A lysine set among leucines on the last helix of the target, the S23 ribosomal protein from Candidatus Peribacteria, offers a binder both a positive charge and a long, greasy stem.

Target: MERDFTIFGPWQKAMALAISIHRATKEFPKDEQFGVTPQLRRAILSVAANIAEGFGRYTFADKMHKYVQARGELTEVMSFLYYCHKVDYLIENKHDELLRDCREVQRLLNALITKMDHLKALRP

Starting minibinder, 74 residues: HRMSFEELLEELAKIFKQLLKKYGDNSDENLEILAEEMVNDFAVVYKEHHGKKLSEEELKEVKRTFYEIAEEAR

The predicted pose of the binder on its target:
């Protein structure tokens, strides 16, 4: 089967989240343009990038490593989202929506990481 | 150790059931993603053991197995 990372569901969900965060951060105060805005955008793009890299890695162990890195970046995204809500950059319904989407990606990453760990033991 | 088609299917089905139990509360969309990826990973592991691709009939059985497991976890 010929696949590339653009059809990989976990990547697609992470990219959709990145777009949602990009849109939400457009409404942030202008003085955050060198503050939380670029940091949050970079962190979510790193989630998507690490997922794409994991998809492209050959061994299950290498894939697992990249997915663990993506999970770490996602935790950073979630930390920023809590901050943005606390300082009123995100109204409650938008914060809840973004956080829910983060948890969906997190569940996929946890499942992928655990699966990769199991699958590497099944190689001949 | 070279595992047969049936042995691989039984083992990966067990793994998938364990994953869904451990990481419950998945949305319908996530369950679809996880099932699809189990099928793709089965094909990779199968090729590593047997050096060839799944037949059409084997692929249908693999898909049925993992999608049924996902449906039951709903």
């Amino acid at each position: 089967m010929e696949r590339d990372f653009t059809i990989f569901g976990p990547w697609q969900k992470a990219m959709a989240l990145a777009i949602s965060i990009h849109r939400a951060t457009k409404e942030f105060p202008k003085d955050e343009q060198f503050g939380v805005t670029p940091q949050l955008r970079r962190a979510i793009l790193s989630v998507a990038a690490n997922i794409a890299e994991g998809f492209g890695r050959y061994t299950f162990a290498d894939k697992m490593h990249k997915y663990v890195q993506a999970r770490g970046e996602l935790t950073e995204v979630m930390s920023f989202l809590y901050y943005c809500h606390k300082v009123d950059y995100l109204i409650e319904n938008k914060h809840d929506e973004l956080l829910r989407d983060c948890r969906e990606v997190q569940r996929l990453l946890n499942a992928l990481i655990t699966k990769m760990d199991h699958l590497k033991a099944l190689r001949p | 150790h070279r595992m047969s088609f049936e042995e691989l299917l039984e083992e990966l089905a067990k793994i998938f059931k364990q994953l869904l139990k451990k990481y419950g509360d998945n949305s319908d969309e996530n369950l679809e993603i996880l099932a699809e990826e189990m099928v793709n990973d089965f094909a990779v592991v199968y090729k590593e053991h047997h050096g060839k691709k799944l037949s059409e009939e084997e692929l249908k059985e693999v898909k049925r197995t993992f999608y049924e497991i996902a449906e039951e976890a709903r």

That lysine is target K115, and the binder lays two helices across the surface around it. Every structure and every effect on binding here is computed, not measured. Each mutant is made from the incumbent, the best design so far, and compared with it.

The first mutant is K17→R + I33→L. Binder K17 has no steady partner, while I33 rests against target G9, P10, K13 and L108. My read of the prediction: probably a loss in affinity. L33 moves toward target I7, F8 and G9, and R17 stays unengaged. Moving the side chain's branch may spoil the fit.

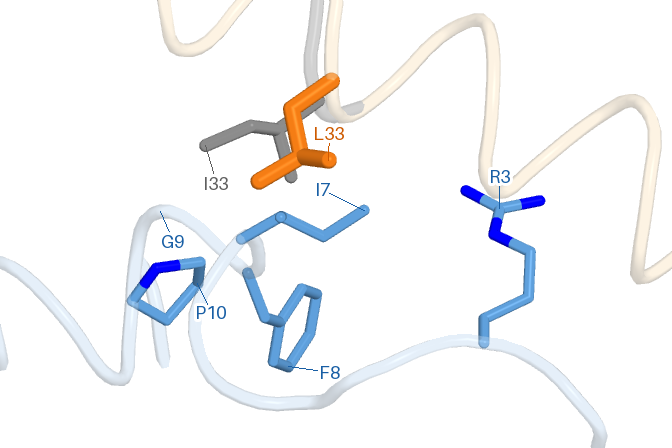
I33→L near target I7, F8, G9 and P10, with the old side chain gray, the new one orange and target residues blue. Throughout, dashed lines are the polar contacts of just the one model drawn; a bond that most other predictions lack is treated as absent in the text.

L19→Q + D41→I changes a leucine lying against target T114 and K115, and an aspartate that salt-bridges K115 and touches L119. The predicted hold is far looser. No reliable pose emerges, plausibly because the lysine loses both nonpolar cover and a countercharge.

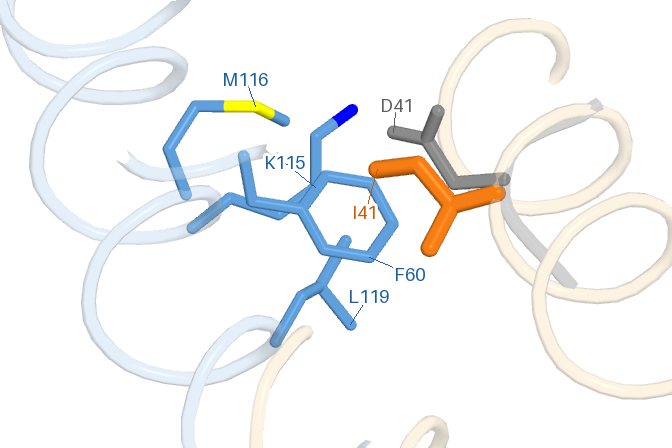
D41→I laid onto the incumbent's pose, beside target F60, K115 and L119.

D41→L + V45→M replaces the same aspartate and a valine touching target F60. With this pair, the binder is expected to underperform the incumbent badly. It docks differently, with both new residues against target Y58 and L41 also against F60. The K115 bridge may help set the binder's position.

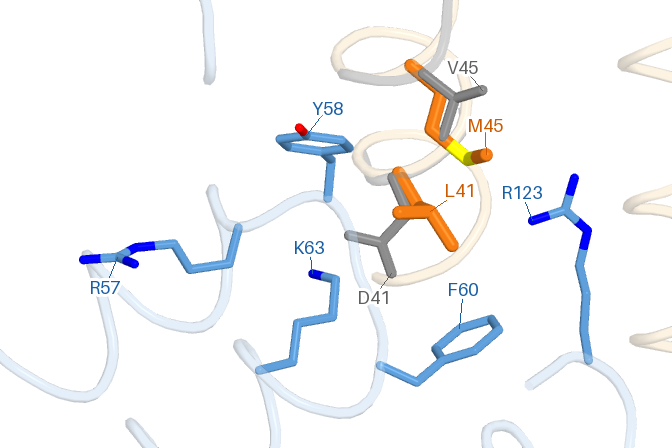
D41→L + V45→M near target Y58 and F60.

In E11→S + N40→L, the old residues touch target L122 and R3, respectively. The pair greatly weakens predicted binding. S11 keeps its contact, but L40 finds none, and binder E37 loses its salt bridge to R3. That arginine may prefer polar neighbors.

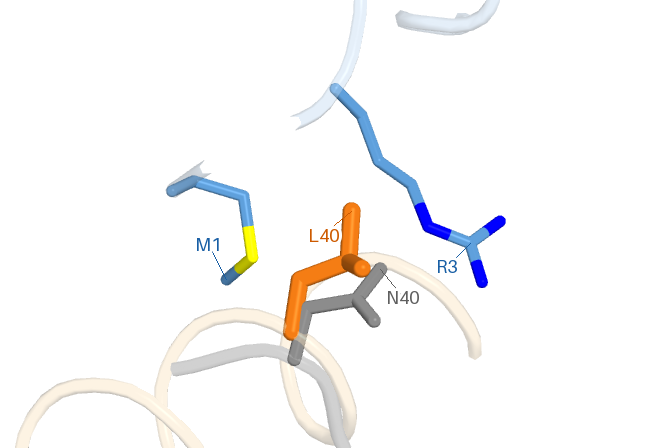
N40→L near target M1 and R3.

D25→K + N40→D alters a loop aspartate bridged to target R107 and the asparagine beside target R3. I read the modelled result as a probable loss in affinity. D40 gains a bridge to R3, while K25 holds R107 only through a backbone hydrogen bond. Bringing like charges together may cost more than the new bridge repays.

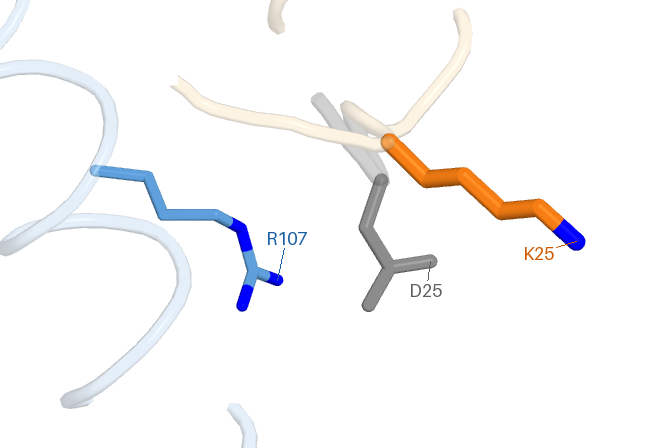
D25→K beside target R107.

I33→L + E37→D changes the isoleucine by target G9 and P10, and a glutamate that bridges target R3 and touches F8. The computed hold is looser. The pose shifts, and D37 bridges both R3 and K115, but L33 touches only target I7. Extra charge pairing apparently need not make up for thinner packing.

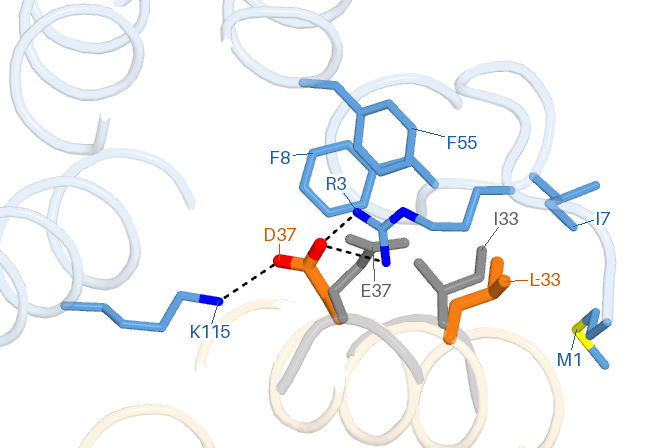
I33→L + E37→D near target R3, I7 and K115.

H1→Y + E37→L replaces a histidine grazing target P124 and the glutamate paired with target R3. This binder is predicted to underperform the incumbent. Y1 has no lasting contact, and L37 nestles against target F8, P10 and L112. Losing the R3 bridge may outweigh that packing.

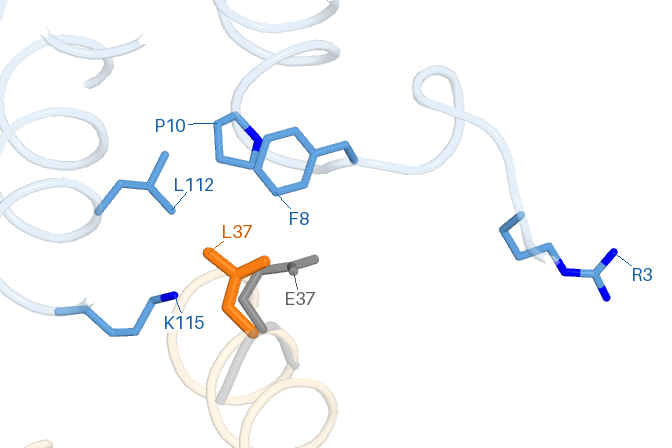
E37→L among target R3, F8, P10 and L112.

L12→Y + L34→I swaps two leucines, the first against target L119 and L122, the second against L108 and A111. This sharply weakens modelled binding. The binder cannot be placed with confidence, so contacts offer no explanation, though these nonpolar patches may be sensitive to shape.

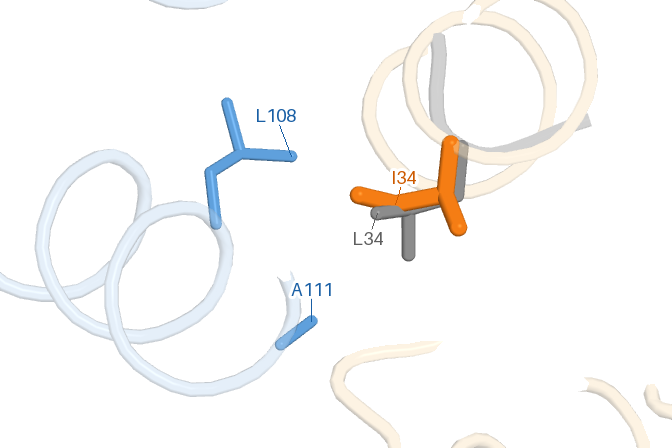
L34→I laid onto the incumbent's pose, beside target L108 and A111.

D25→E + D41→Y changes the aspartates bridging target R107 and K115. The prediction reads as a probable large loss in affinity. No dependable pose results. Since E25 keeps its charge, the bulky, neutral Y41 is the likelier cause, though it is not tested alone.

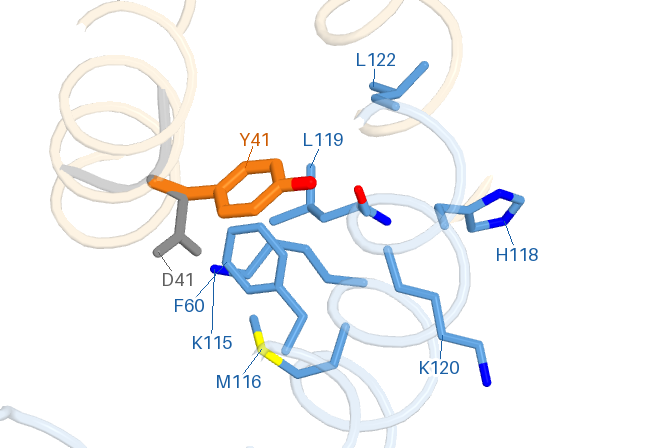
D41→Y laid onto the incumbent's pose, near target F60, K115 and L119.

I33→V + M38→F alters the isoleucine by target P10 and a methionine lying along target K115. The predicted grip is much looser. V33 merely brushes target R3 and I7, and F38 has no stable partner. Valine may be too short, and the ring too rigid.

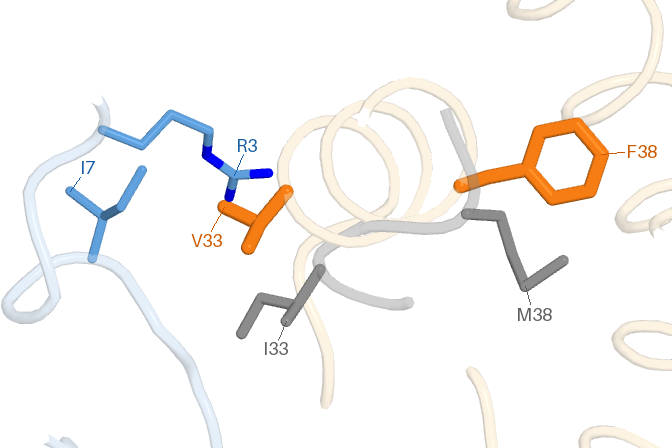
I33→V + M38→F with target R3 and I7.

Next comes N30→T + E37→Q. Binder N30 hydrogen-bonds to target K13 and E104 and touches L108, while E37 bridges target R3. The mutant is expected to fall far short of the incumbent. T30 keeps only a bond to E104, and Q37 only its contact with target F8, suggesting that the polar network matters in this pose.

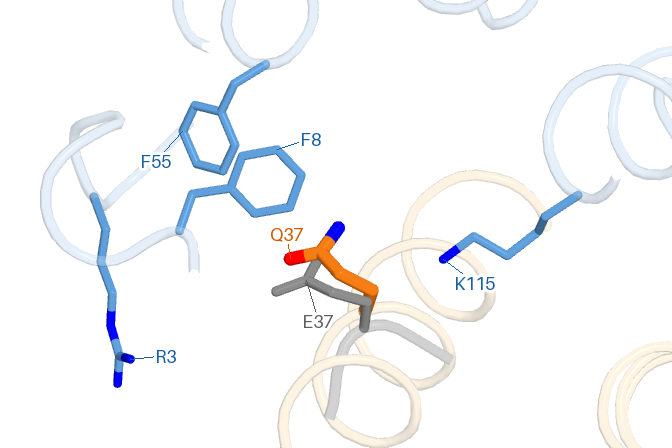
E37→Q near target R3 and F8.

E37→Y + V45→M again replaces the partner of target R3, along with the valine on target F60. The pair weakens predicted binding. Y37 bonds to the backbone of target I7 and F8 and meets F55, while M45 spreads over target F60, L119, L122 and R123. However, the R3 bridge goes, and binder E11 and L12 leave L122, which may outweigh the gains.

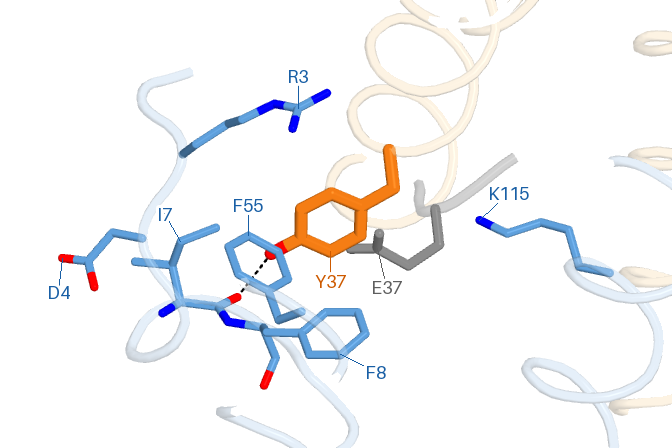
E37→Y among target R3, I7, F8 and F55.

S27→M + E29→M changes a serine hydrogen-bonded to target E104 and a glutamate bridged to target K13. My read of the computation: probably lower affinity. M29 finds target P10 and L108, M27 finds nothing steady, and binder N30 lets go of E104 and L108. The greasy contacts seem a poor trade for the polar ones.

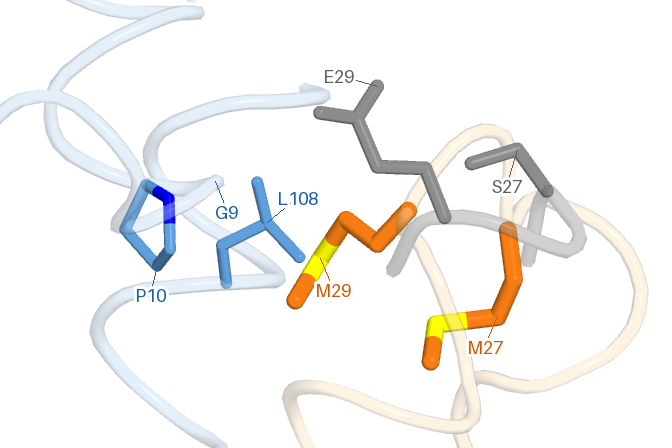
S27→M + E29→M near target G9, P10 and L108.

E11→K + K22→E reverses two charges on the binder's first helix, where E11 touches target L122 and K22 skims T114. The predicted hold is tighter, and this mutant becomes the incumbent. K11 stays on L122, while E22 meets target A111 and bonds through its backbone to R107. The pose shifts: binder M3, I15 and L19 gain target L122, K115 and A111, respectively, and binder Y23 leaves N110 and its bond to T114. This reseating may explain the gain, but neither swap can be credited alone.

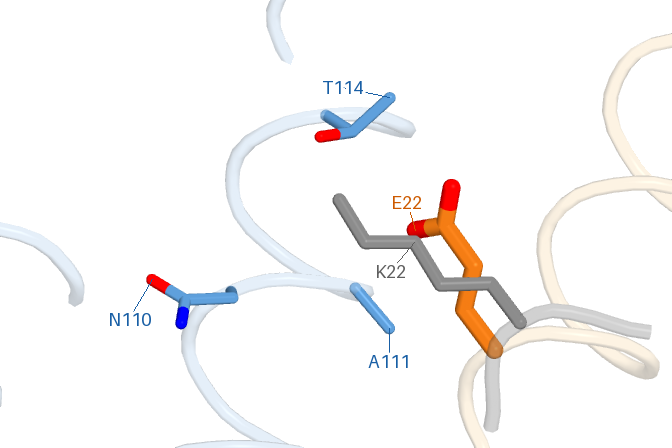
K22→E near target N110, A111 and T114.

On that background comes I15→L + Y23→W. Binder I15 touches target K115 and H118, and Y23 now lies against target P10 and L108, its backbone bonded to R107. The mutant is expected to trail the incumbent by a wide margin. L15 keeps only H118, and W23 sits by target N110 and A111, as though the reseating were partly undone.

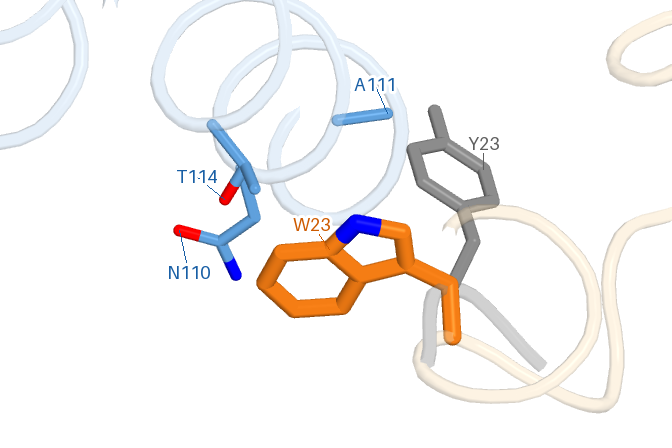
Y23→W near target N110, A111 and T114.

E36→Q + N40→A changes a glutamate grazing target M1 and the asparagine against target R3. It greatly weakens computed binding. Q36 has no steady partner, and A40 still touches R3. Local contacts explain little, but the pose shifts and binder M3 and K11 lose target L122, so the cost may be paid at a distance.

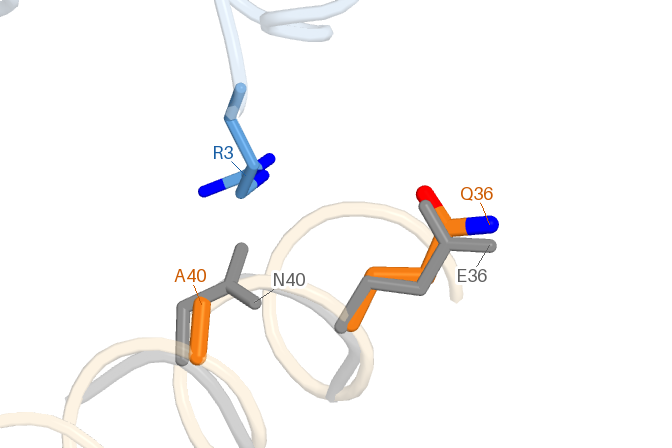
E36→Q + N40→A beside target R3.

Y23→M + V44→I replaces the tyrosine on target P10 and L108 and a valine on target F60. I read the prediction as a probable gain in affinity, and both swaps join the incumbent. The new residues keep the old partners, while binder L19, N30 and I33 gain target L112, G9 and F55, respectively. A flexible methionine and a slightly larger branched side chain may together let the helices settle closer.

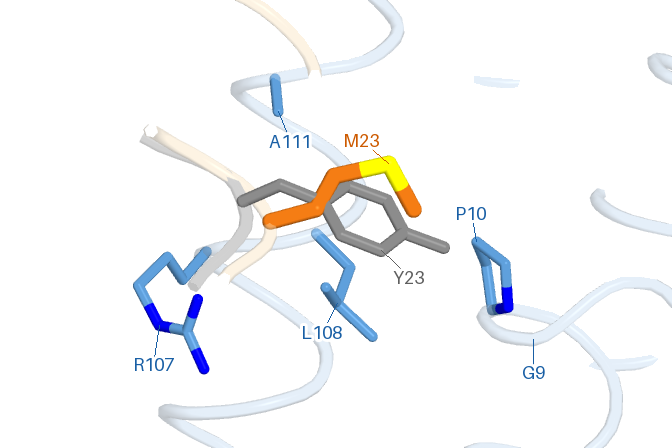
Y23→M near target P10, R107 and L108.

In E37→Q + N40→D, the glutamate now touches target F55 and bridges K63, and the asparagine has no regular partner. The predicted hold stays about as it was, so the incumbent stands. Q37 only skims target F8, F55 and K115, and D40 brushes target R3. The K63 bridge may contribute little.

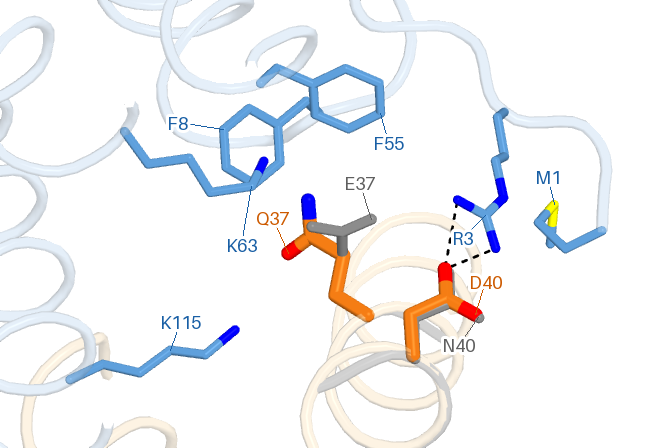
E37→Q + N40→D near target R3, F55 and K63.

I33→L + E37→Q changes that same glutamate and the isoleucine now against target I7 and F55. The mutant is expected to track the incumbent closely, and is not kept. L33 retains both partners and adds target F8, while Q37 again makes only glancing contact. Both swaps appeared in losing mutants earlier, so the reseated binder may be more forgiving here.

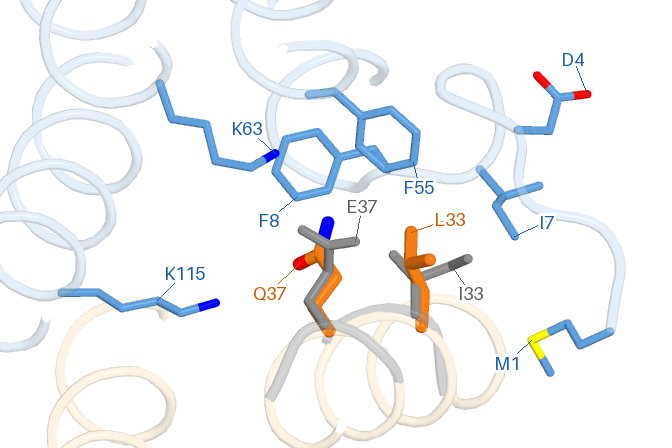
I33→L + E37→Q near target I7, F8, F55 and K63.

The best design overall carries E11→K + K22→E + Y23→M + V44→I. It is predicted to bind better than the start, with a confidently modelled interface.

Final sequence: HRMSFEELLEKLAKIFKQLLKEMGDNSDENLEILAEEMVNDFAIVYKEHHGKKLSEEELKEVKRTFYEIAEEAR

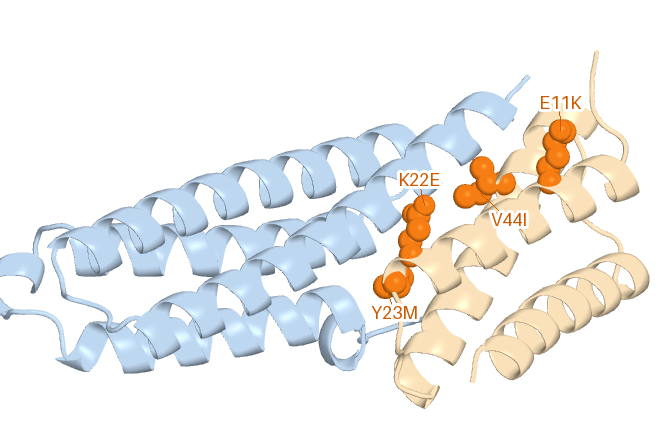
The final complex, with the target pale blue, the binder pale orange and side chains that differ from the start as orange spheres.

The predictions favor a binder that surrounds target K115, with aspartate at binder position 41 for its charge and nonpolar I15, L19 and M38 along its stem. They favor aliphatic packing on either side: binder L12, I44 and V45 over the patch formed by target F60, L119 and L122, binder M23 against target P10 and L108, and binder I33 against target I7 and F55. At the edges, they favor binder K11 and E22 taken together, and the best design keeps E48 paired with target R123.

Since the swaps come in pairs, the cautions are inferences. Avoid hydrophobic replacements for binder D41, bulkier rings at 12, 23 and 38, and nonpolar residues at 40. Be wary of trading polar partnerships at binder 27, 29 and 37 for greasy contact, and judge each position in its current pose: glutamine at 37 is part of a large predicted loss in the starting arrangement, yet is tolerated in the final one.